Substitutions in a nanobody against a LysR family regulator

A helical glutamate sits at the centre of this site, where three consecutive residues of the starting nanobody hydrogen bond to it. The target is a LysR family transcriptional regulator from Hyphomicrobiales, and the sequence may cover just one domain. All structures and binding outcomes here are computational predictions, and none has been measured.

Target: MAALVQTLAVAEHLNFRHAANALGIAQSSVSARVKALEEDLGILLFERHARGVRLTEAGRHFIEQVATGIDQLDHAVRTAGMAGCASASMP

Starting nanobody (VHH): QVQLVESGGGLVQAGDSLRLSCAASGRTDSLSSAAWFRQAPGKEREFVAAIRLHAGSTYYADSVRGRFTISKDNAKNTVNLRMNSLKSEDTAIYYCAATEGVPLGGIDRADRYDYWGQGTQVTVSS

Predicted structure:
């Protein structure tokens, strides 16, 4: 689970340094945890390019599915026990 | 880089349907999410709909839920907004937006999107 948190931060920022700064931990720790997750999954999630870091095709599919799951959990928490209507809602 | 061009706007009557298209060109394989925003005269820009391009999940503002449908067409490399049961309140400039990062929360926030089209006018008369 911790490796997933670091990986999601990199996917959001597309930059290991920015993700590390957002999480308040060393960049080397972020890199190591992402690499460990890639080894566990047996796929590469990120690749280097001239503009920095990009998701691989497999990475986009995996990370977007995870993000969709997080969106649904967030929606459930936001609507639990709340009165009134939200201005926007998620599926 | 990525360029977005909207099309399909126009003048319609209340109750009519309209289909907007957002054509993407450039490095479109790096995009993760796309969205439609709109801005009515004298109002702030507001979220309409979003789609996660690889997961396929969709998101809608409450004001358009059940009337509007966002979808993508991989063959044409477009993101479309089908708008049914149009109301005068839907009158606005509609903007297509996209981003390469994966938004974790706030997919309905404009600051999450890096690329923007120039907009297409939709006018709904009574």
């Amino acid at each position: 689970m911790a490796a997933l948190v670091q990986t999601l931060a990199v996917a959001e920022h597309l930059n290991f340094r920015h993700a590390a700064n957002a999480l308040g931990i060393a960049q080397s720790s972020v890199s190591a945890r992402v690499k460990a997750l890639e080894e566990d999954l047996g796929i590469l999630l990120f690749e280097r390019h001239a503009r920095g870091v990009r998701l691989t095709e497999a990475g986009r599919h995996f990370i977007e599915q995870v993000a969709t799951g997080i969106d649904q959990l967030d929606h459930a928490v936001r609507t639990a026990g709340m009165a009134g209507c939200a201005s926007a809602s998620m599926p | 880089q990525v360029q977005l061009v909207e099309s399909g706007g126009g003048l319609v009557q209340a109750g009519d349907s309209l289909r907007l298209s957002c054509a993407a060109s450039g490095r479109t394989d790096s995009l993760s999410s796309a969205a439609w925003f709109r801005q009515a005269p004298g109002k702030e820009r507001e979220f309409v709909a979003a789609i996660r391009l690889h997961a396929g999940s969709t998101y809608y503002a409450d004001s358009v839920r059940g009337r509007f449908t966002i979808s993508k067409d991989n063959a044409k490399n477009t993101v479309n907004l089908r708008m049914n049961s149009l109301k005068s309140e839907d009158t606005a400039i509609y903007y297509c937006a996209a981003t390469e990062g994966v938004p974790l929360g706030g997919i309905d926030r404009a600051d999450r999107y890096d690329y923007w089209g120039q907009g297409t006018q939709v006018t709904v008369s009574s």

Numbering runs sequentially along each chain, with no antibody scheme. The central glutamate is target E64, held by binder L53, H54 and A55 in CDR2. The rest of that loop follows the helix to target T68 and D71. CDR3 reaches target L8, A11 and E12, with binder R112 forming a salt bridge to the last of these, while CDR1 lies by target R54 and R60. Each mutant is made from the incumbent, the best design so far.

Bearing the D29S substitution, the binder is predicted to hold the target with about the same strength. This CDR1 residue hydrogen bonds to target R60 through its backbone, and serine keeps that bond, so the carboxylate appears dispensable. The starting design remains the incumbent.

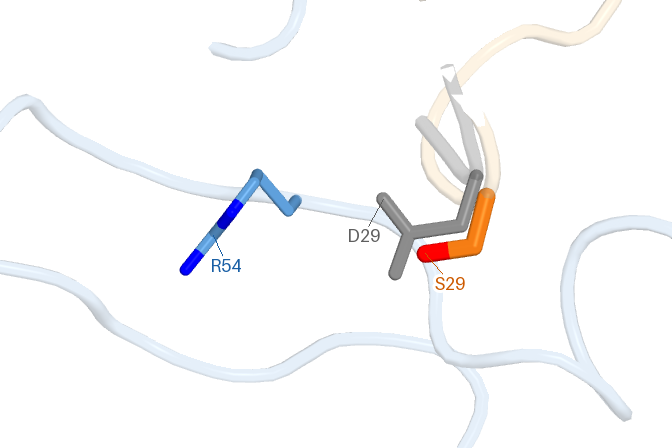
D29S near target R54, with the old side chain in gray, the new one in orange and target residues in blue. Dashes in these pictures mark polar contacts in a single prediction; the text goes by what most predictions agree on, which may be fewer bonds.

Against the incumbent, P103R is predicted to give a poorer binder. The CDR3 proline only grazes target E12 and A67, yet with arginine the complex has no reliable placement. Proline may matter more for shaping the loop than for touching the target, and it stays.

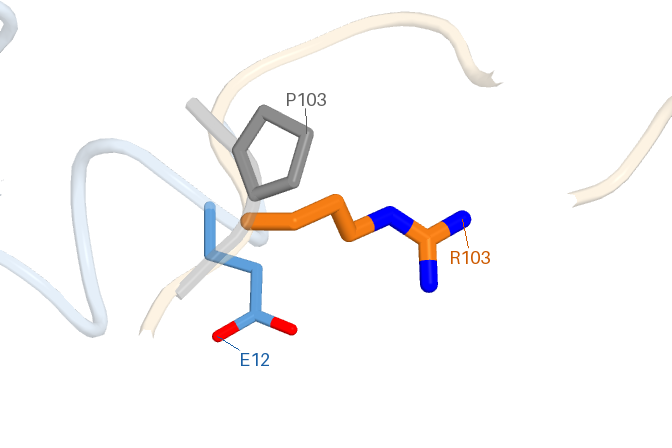
P103R beside target E12.

R52S is expected to make the nanobody bind far worse. The CDR2 arginine rests against target A67 and forms a salt bridge with target D71, whereas the serine mutant cannot be placed with confidence. Serine has neither the reach nor the charge for that bridge, which probably explains the loss. Arginine is retained.

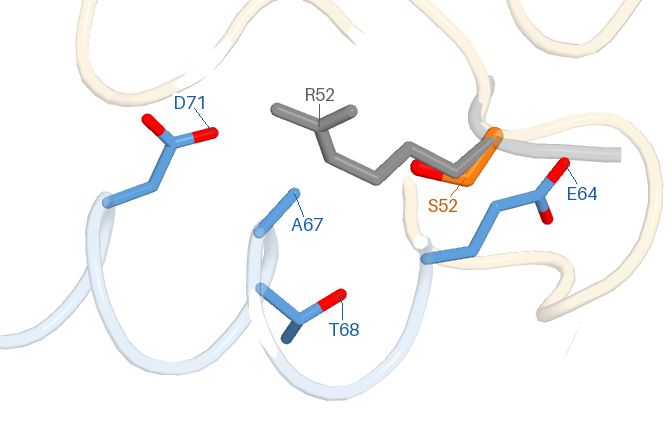
R52S with target E64, A67, T68 and D71.

G105R is likely an improvement. Glycine in CDR3 merely brushes target D71, while arginine extends to target D74, a turn farther along the helix, lying against it and forming a salt bridge. Pairing a previously unused carboxylate is the plausible source of the gain. This mutant becomes the incumbent.

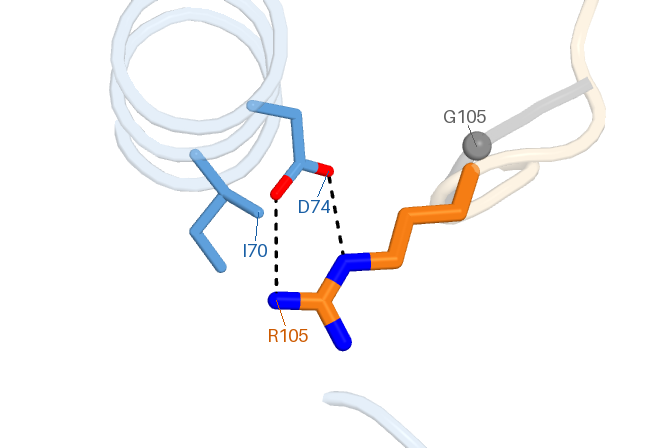
G105R with target I70 and D74.

With Y59D, the binder is predicted to hold the target less strongly. The CDR2 tyrosine leans on target D71 and hydrogen bonds to it, but aspartate makes no lasting contact. It is much shorter and shares the charge of target D71, both probable handicaps. The substitution is dropped.

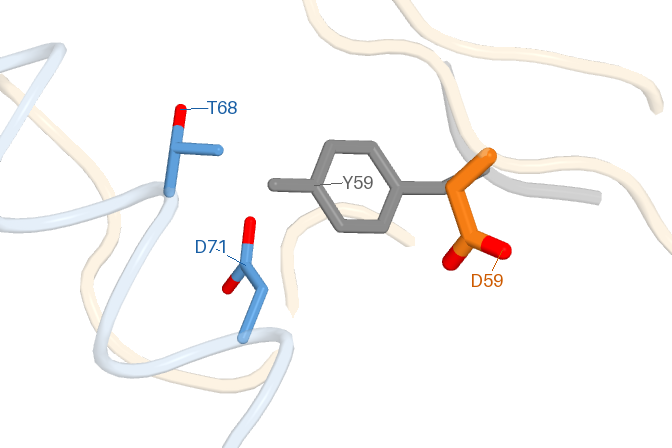
Y59D with target T68 and D71.

Against the incumbent that now carries G105R, D29S leaves predicted binding essentially unchanged. This time the backbone hydrogen bond to target R60 fades to a glancing contact, suggesting that the bond itself contributes little. Aspartate stays.

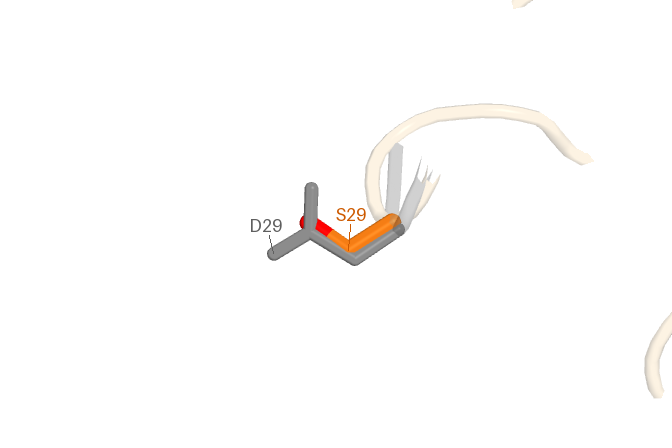
D29S, with no target residue close enough to be drawn.

A55D makes the modelled binding worse. Alanine in CDR2 fits against target E64 and Q65, with a backbone hydrogen bond to the glutamate. The aspartate mutant has no dependable binding arrangement, perhaps because it brings a larger, negative side chain up against that same carboxylate. Alanine is kept.

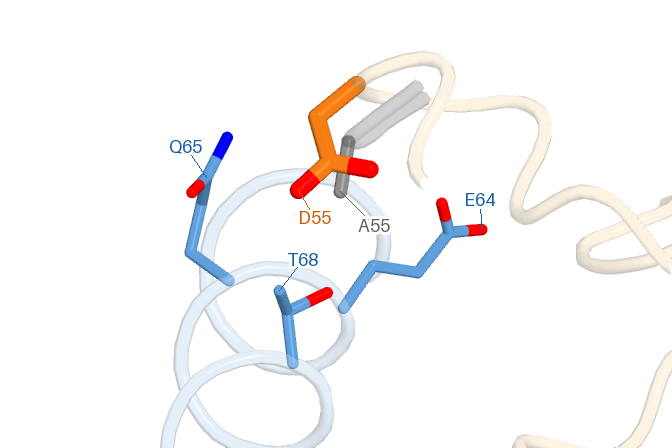
A55D laid onto the earlier design's pose, with target E64, Q65 and T68.

P103L is likely a setback. Proline's faint contact with target E12 gives way to a faint leucine contact with target A67, and a new hydrogen bond from binder S32 to target E64 does not compensate. Charged and hydrophobic replacements both fare worse, which supports a role for the proline ring in restraining CDR3. The incumbent stands.

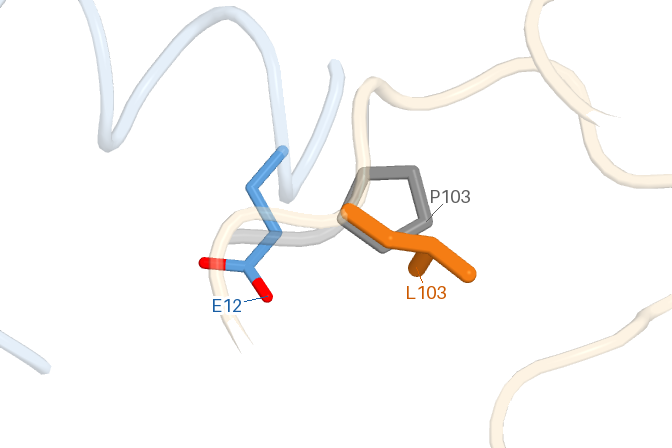
P103L beside target E12.

Carrying V102Y, the binder is predicted to bind far less strongly. This CDR3 valine nestles against target A11, I63 and E64, and its backbone hydrogen bonds to the backbone of target A11. Tyrosine leaves the pose uncertain. Its ring is probably too large for a spot where the two main chains come so close, and valine stays.

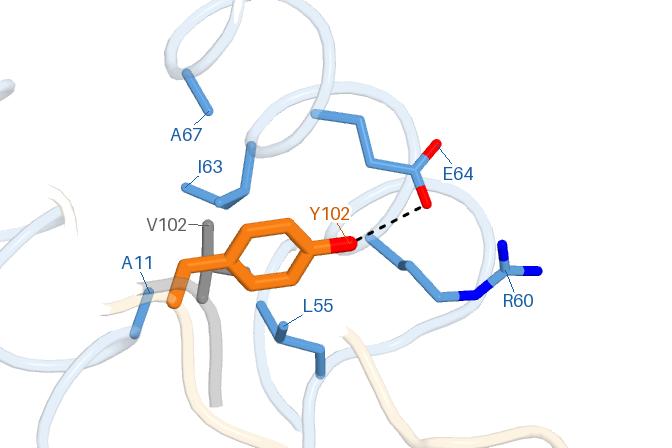
V102Y among target A11, L55, R60, I63, E64 and A67.

Compared with the incumbent, V102W is predicted to give a much poorer binder. Where valine supplies close packing and a main-chain hydrogen bond, tryptophan yields no trustworthy complex. As with tyrosine, bulk is the likely problem, and extra hydrophobic surface seems no help without room for it. The mutant is set aside.

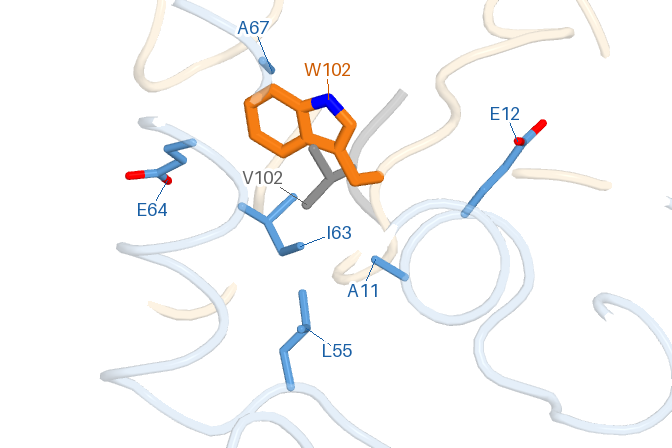
V102W among target A11, E12, L55, I63, E64 and A67.

R52E is expected to make the nanobody bind far worse. In the incumbent, arginine lies across target E64 and A67 and pairs with target D71. The glutamate mutant finds no convincing pose, consistent with losing the salt bridge and putting a negative charge between two acidic residues. Arginine remains.

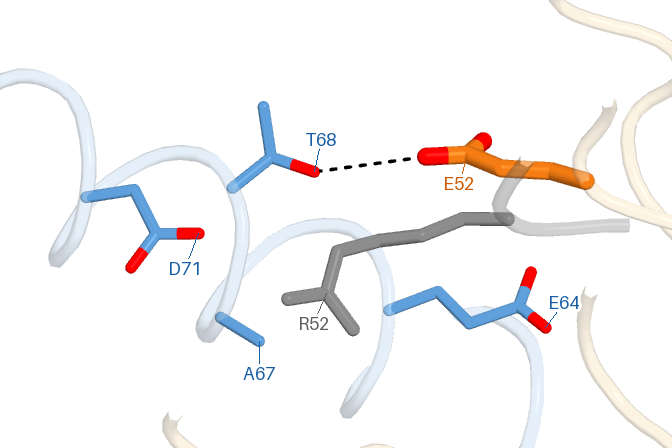
R52E with target E64, A67, T68 and D71.

Y59F is likely a step backward. Phenylalanine still rests on target D71 but lacks the hydroxyl that hydrogen bonds to it. Elsewhere, binder R52 loses its packing against target A67, and binder L53 and H54 each lose a hydrogen bond to target E64. The hydroxyl may therefore help seat CDR2 as a whole. Tyrosine is kept.

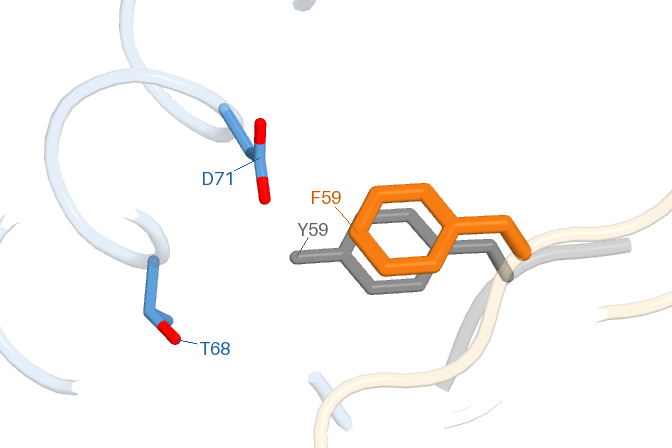
Y59F with target T68 and D71.

Bearing L104I, the binder is predicted to hold the target more strongly. Isoleucine preserves this CDR3 position's packing against target L8 and E12 and its backbone hydrogen bond to the latter. It gives up contact with target A67, while neighbouring binder R105 gains packing against target I70. Branching closer to the backbone may settle the loop more favorably. This mutant is the new incumbent.

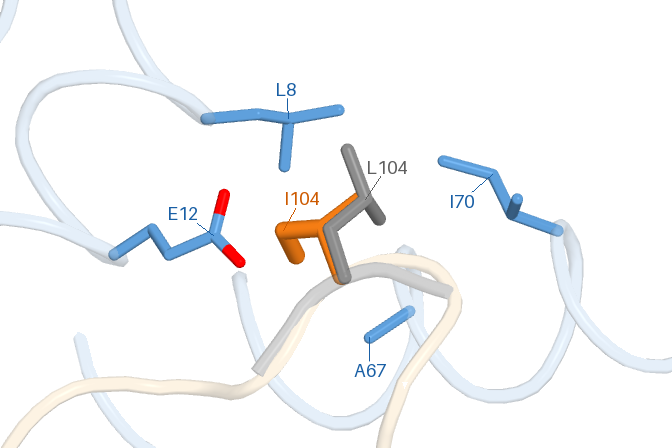
L104I with target L8, E12, A67 and I70.

Against the incumbent, R27F is predicted to leave binding about where it is. The CDR1 arginine sits near the like charge of target R54. Phenylalanine removes that pairing but makes no steady contact of its own, so any repulsion at this edge seems to cost little. The substitution is not carried forward.

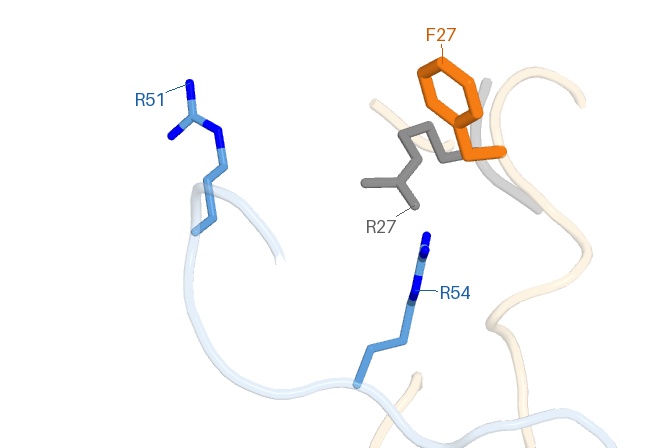
R27F near target R51 and R54.

R105K makes no appreciable difference to computed binding. Like arginine, lysine lies along target I70 and D74 and forms the salt bridge with the aspartate. Meanwhile, binder V102 trades packing against target E64 for target A11. Either long, positive side chain appears to serve, and the incumbent keeps arginine.

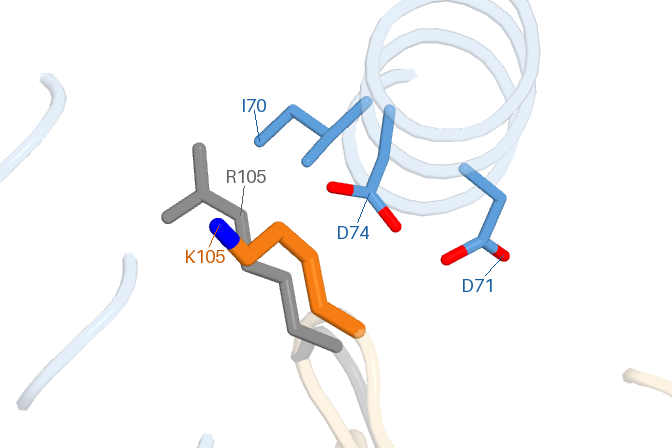
R105K with target I70, D71 and D74.

L53H is likely a wash. Leucine in CDR2 engages target E64 only through a backbone hydrogen bond, and histidine just skims that residue. Neither the leucine side chain nor this single bond seems essential, perhaps because neighbouring residues also hold the glutamate. Leucine stays.

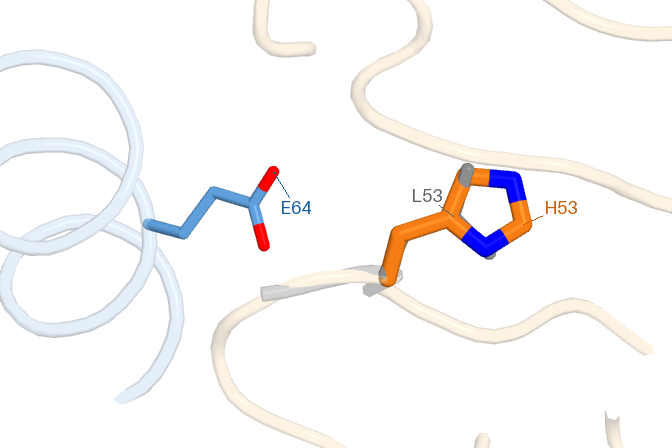
L53H beside target E64.

With R52Q, the binder is predicted to hold the target far less strongly. Glutamine still lies against target E64 but loses target A67 and the salt bridge to target D71. A new hydrogen bond from binder Y59 to target T68 and packing of binder I104 against target A67 do not rescue it. Together with serine and glutamate, this points to arginine's charge and reach as the requirement. The incumbent is unchanged.

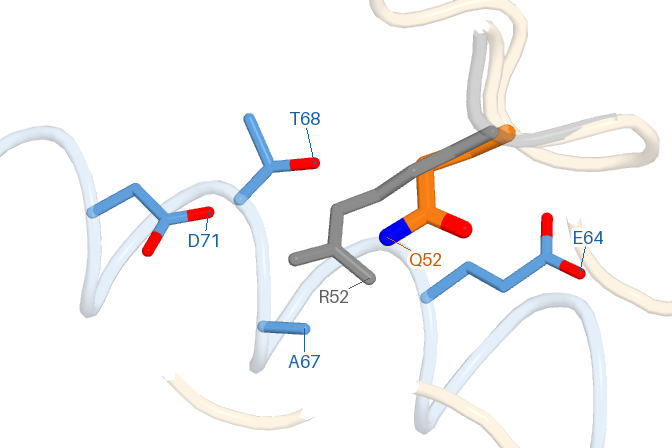
R52Q with target E64, A67, T68 and D71.

Relative to the incumbent, S57D is predicted to give a much poorer binder. Both side chains at this CDR2 position touch target T68 and hydrogen bond to it. Binder L53 loses its backbone bond to target E64, while binder S30 gains one to target R60 and binder I104 meets target A67. These shifts do not explain so large a drop. Added negative charge near target E64 and D71 is a possible cause, and serine is retained.

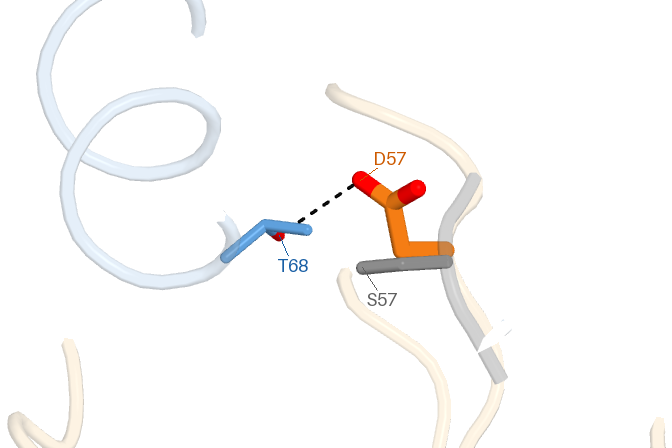
S57D beside target T68.

D108T is expected to make the nanobody bind better. Neither aspartate nor threonine at this CDR3 position keeps a contact with the target, so contacts offer no explanation. Removing a negative charge might ease the approach to an acidic surface, or threonine might alter the loop's shape. This mutant becomes the incumbent.

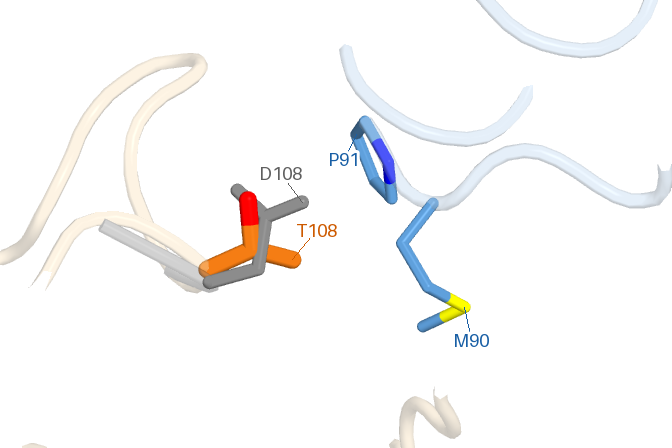
D108T with target M90 and P91.

The best design overall is L104I+G105R+D108T, with all three substitutions in CDR3. It is predicted to bind far better than the starting nanobody, and its modelled interface is moderately confident.

Final nanobody: QVQLVESGGGLVQAGDSLRLSCAASGRTDSLSSAAWFRQAPGKEREFVAAIRLHAGSTYYADSVRGRFTISKDNAKNTVNLRMNSLKSEDTAIYYCAATEGVPIRGITRADRYDYWGQGTQVTVSS

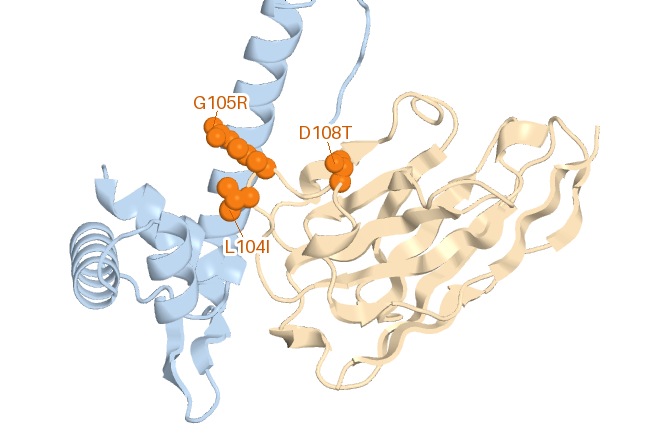
The whole final complex, with the target in pale blue, the binder in pale orange and the side chains that differ from the start as orange spheres.

The predictions favor a binder that meets this target's acidic helix with positive charges and neutral hydrogen-bonding groups. In CDR2, that means arginine at 52 and tyrosine at 59, hydroxyl included, for target D71. Small, uncharged binder A55 and S57 suit the surface around target E64 and T68. Binder H54 and R112 also engage target carboxylates, though no substitution tests them.

In CDR3, the predictions favor compact valine at 102 against target A11 and I63, proline at 103, and isoleucine at 104 against target L8 and E12. Arginine or lysine at binder position 105 pairs with target D74, and threonine is preferred to aspartate at binder position 108 for reasons that remain unclear. Binder positions 27, 29 and 53 tolerate the substitutions tried without benefiting. The changes the predictions argue against are large aromatics at 102, replacement of binder R52, Y59 or P103, and acidic side chains at binder positions 52, 55, 57 or 59.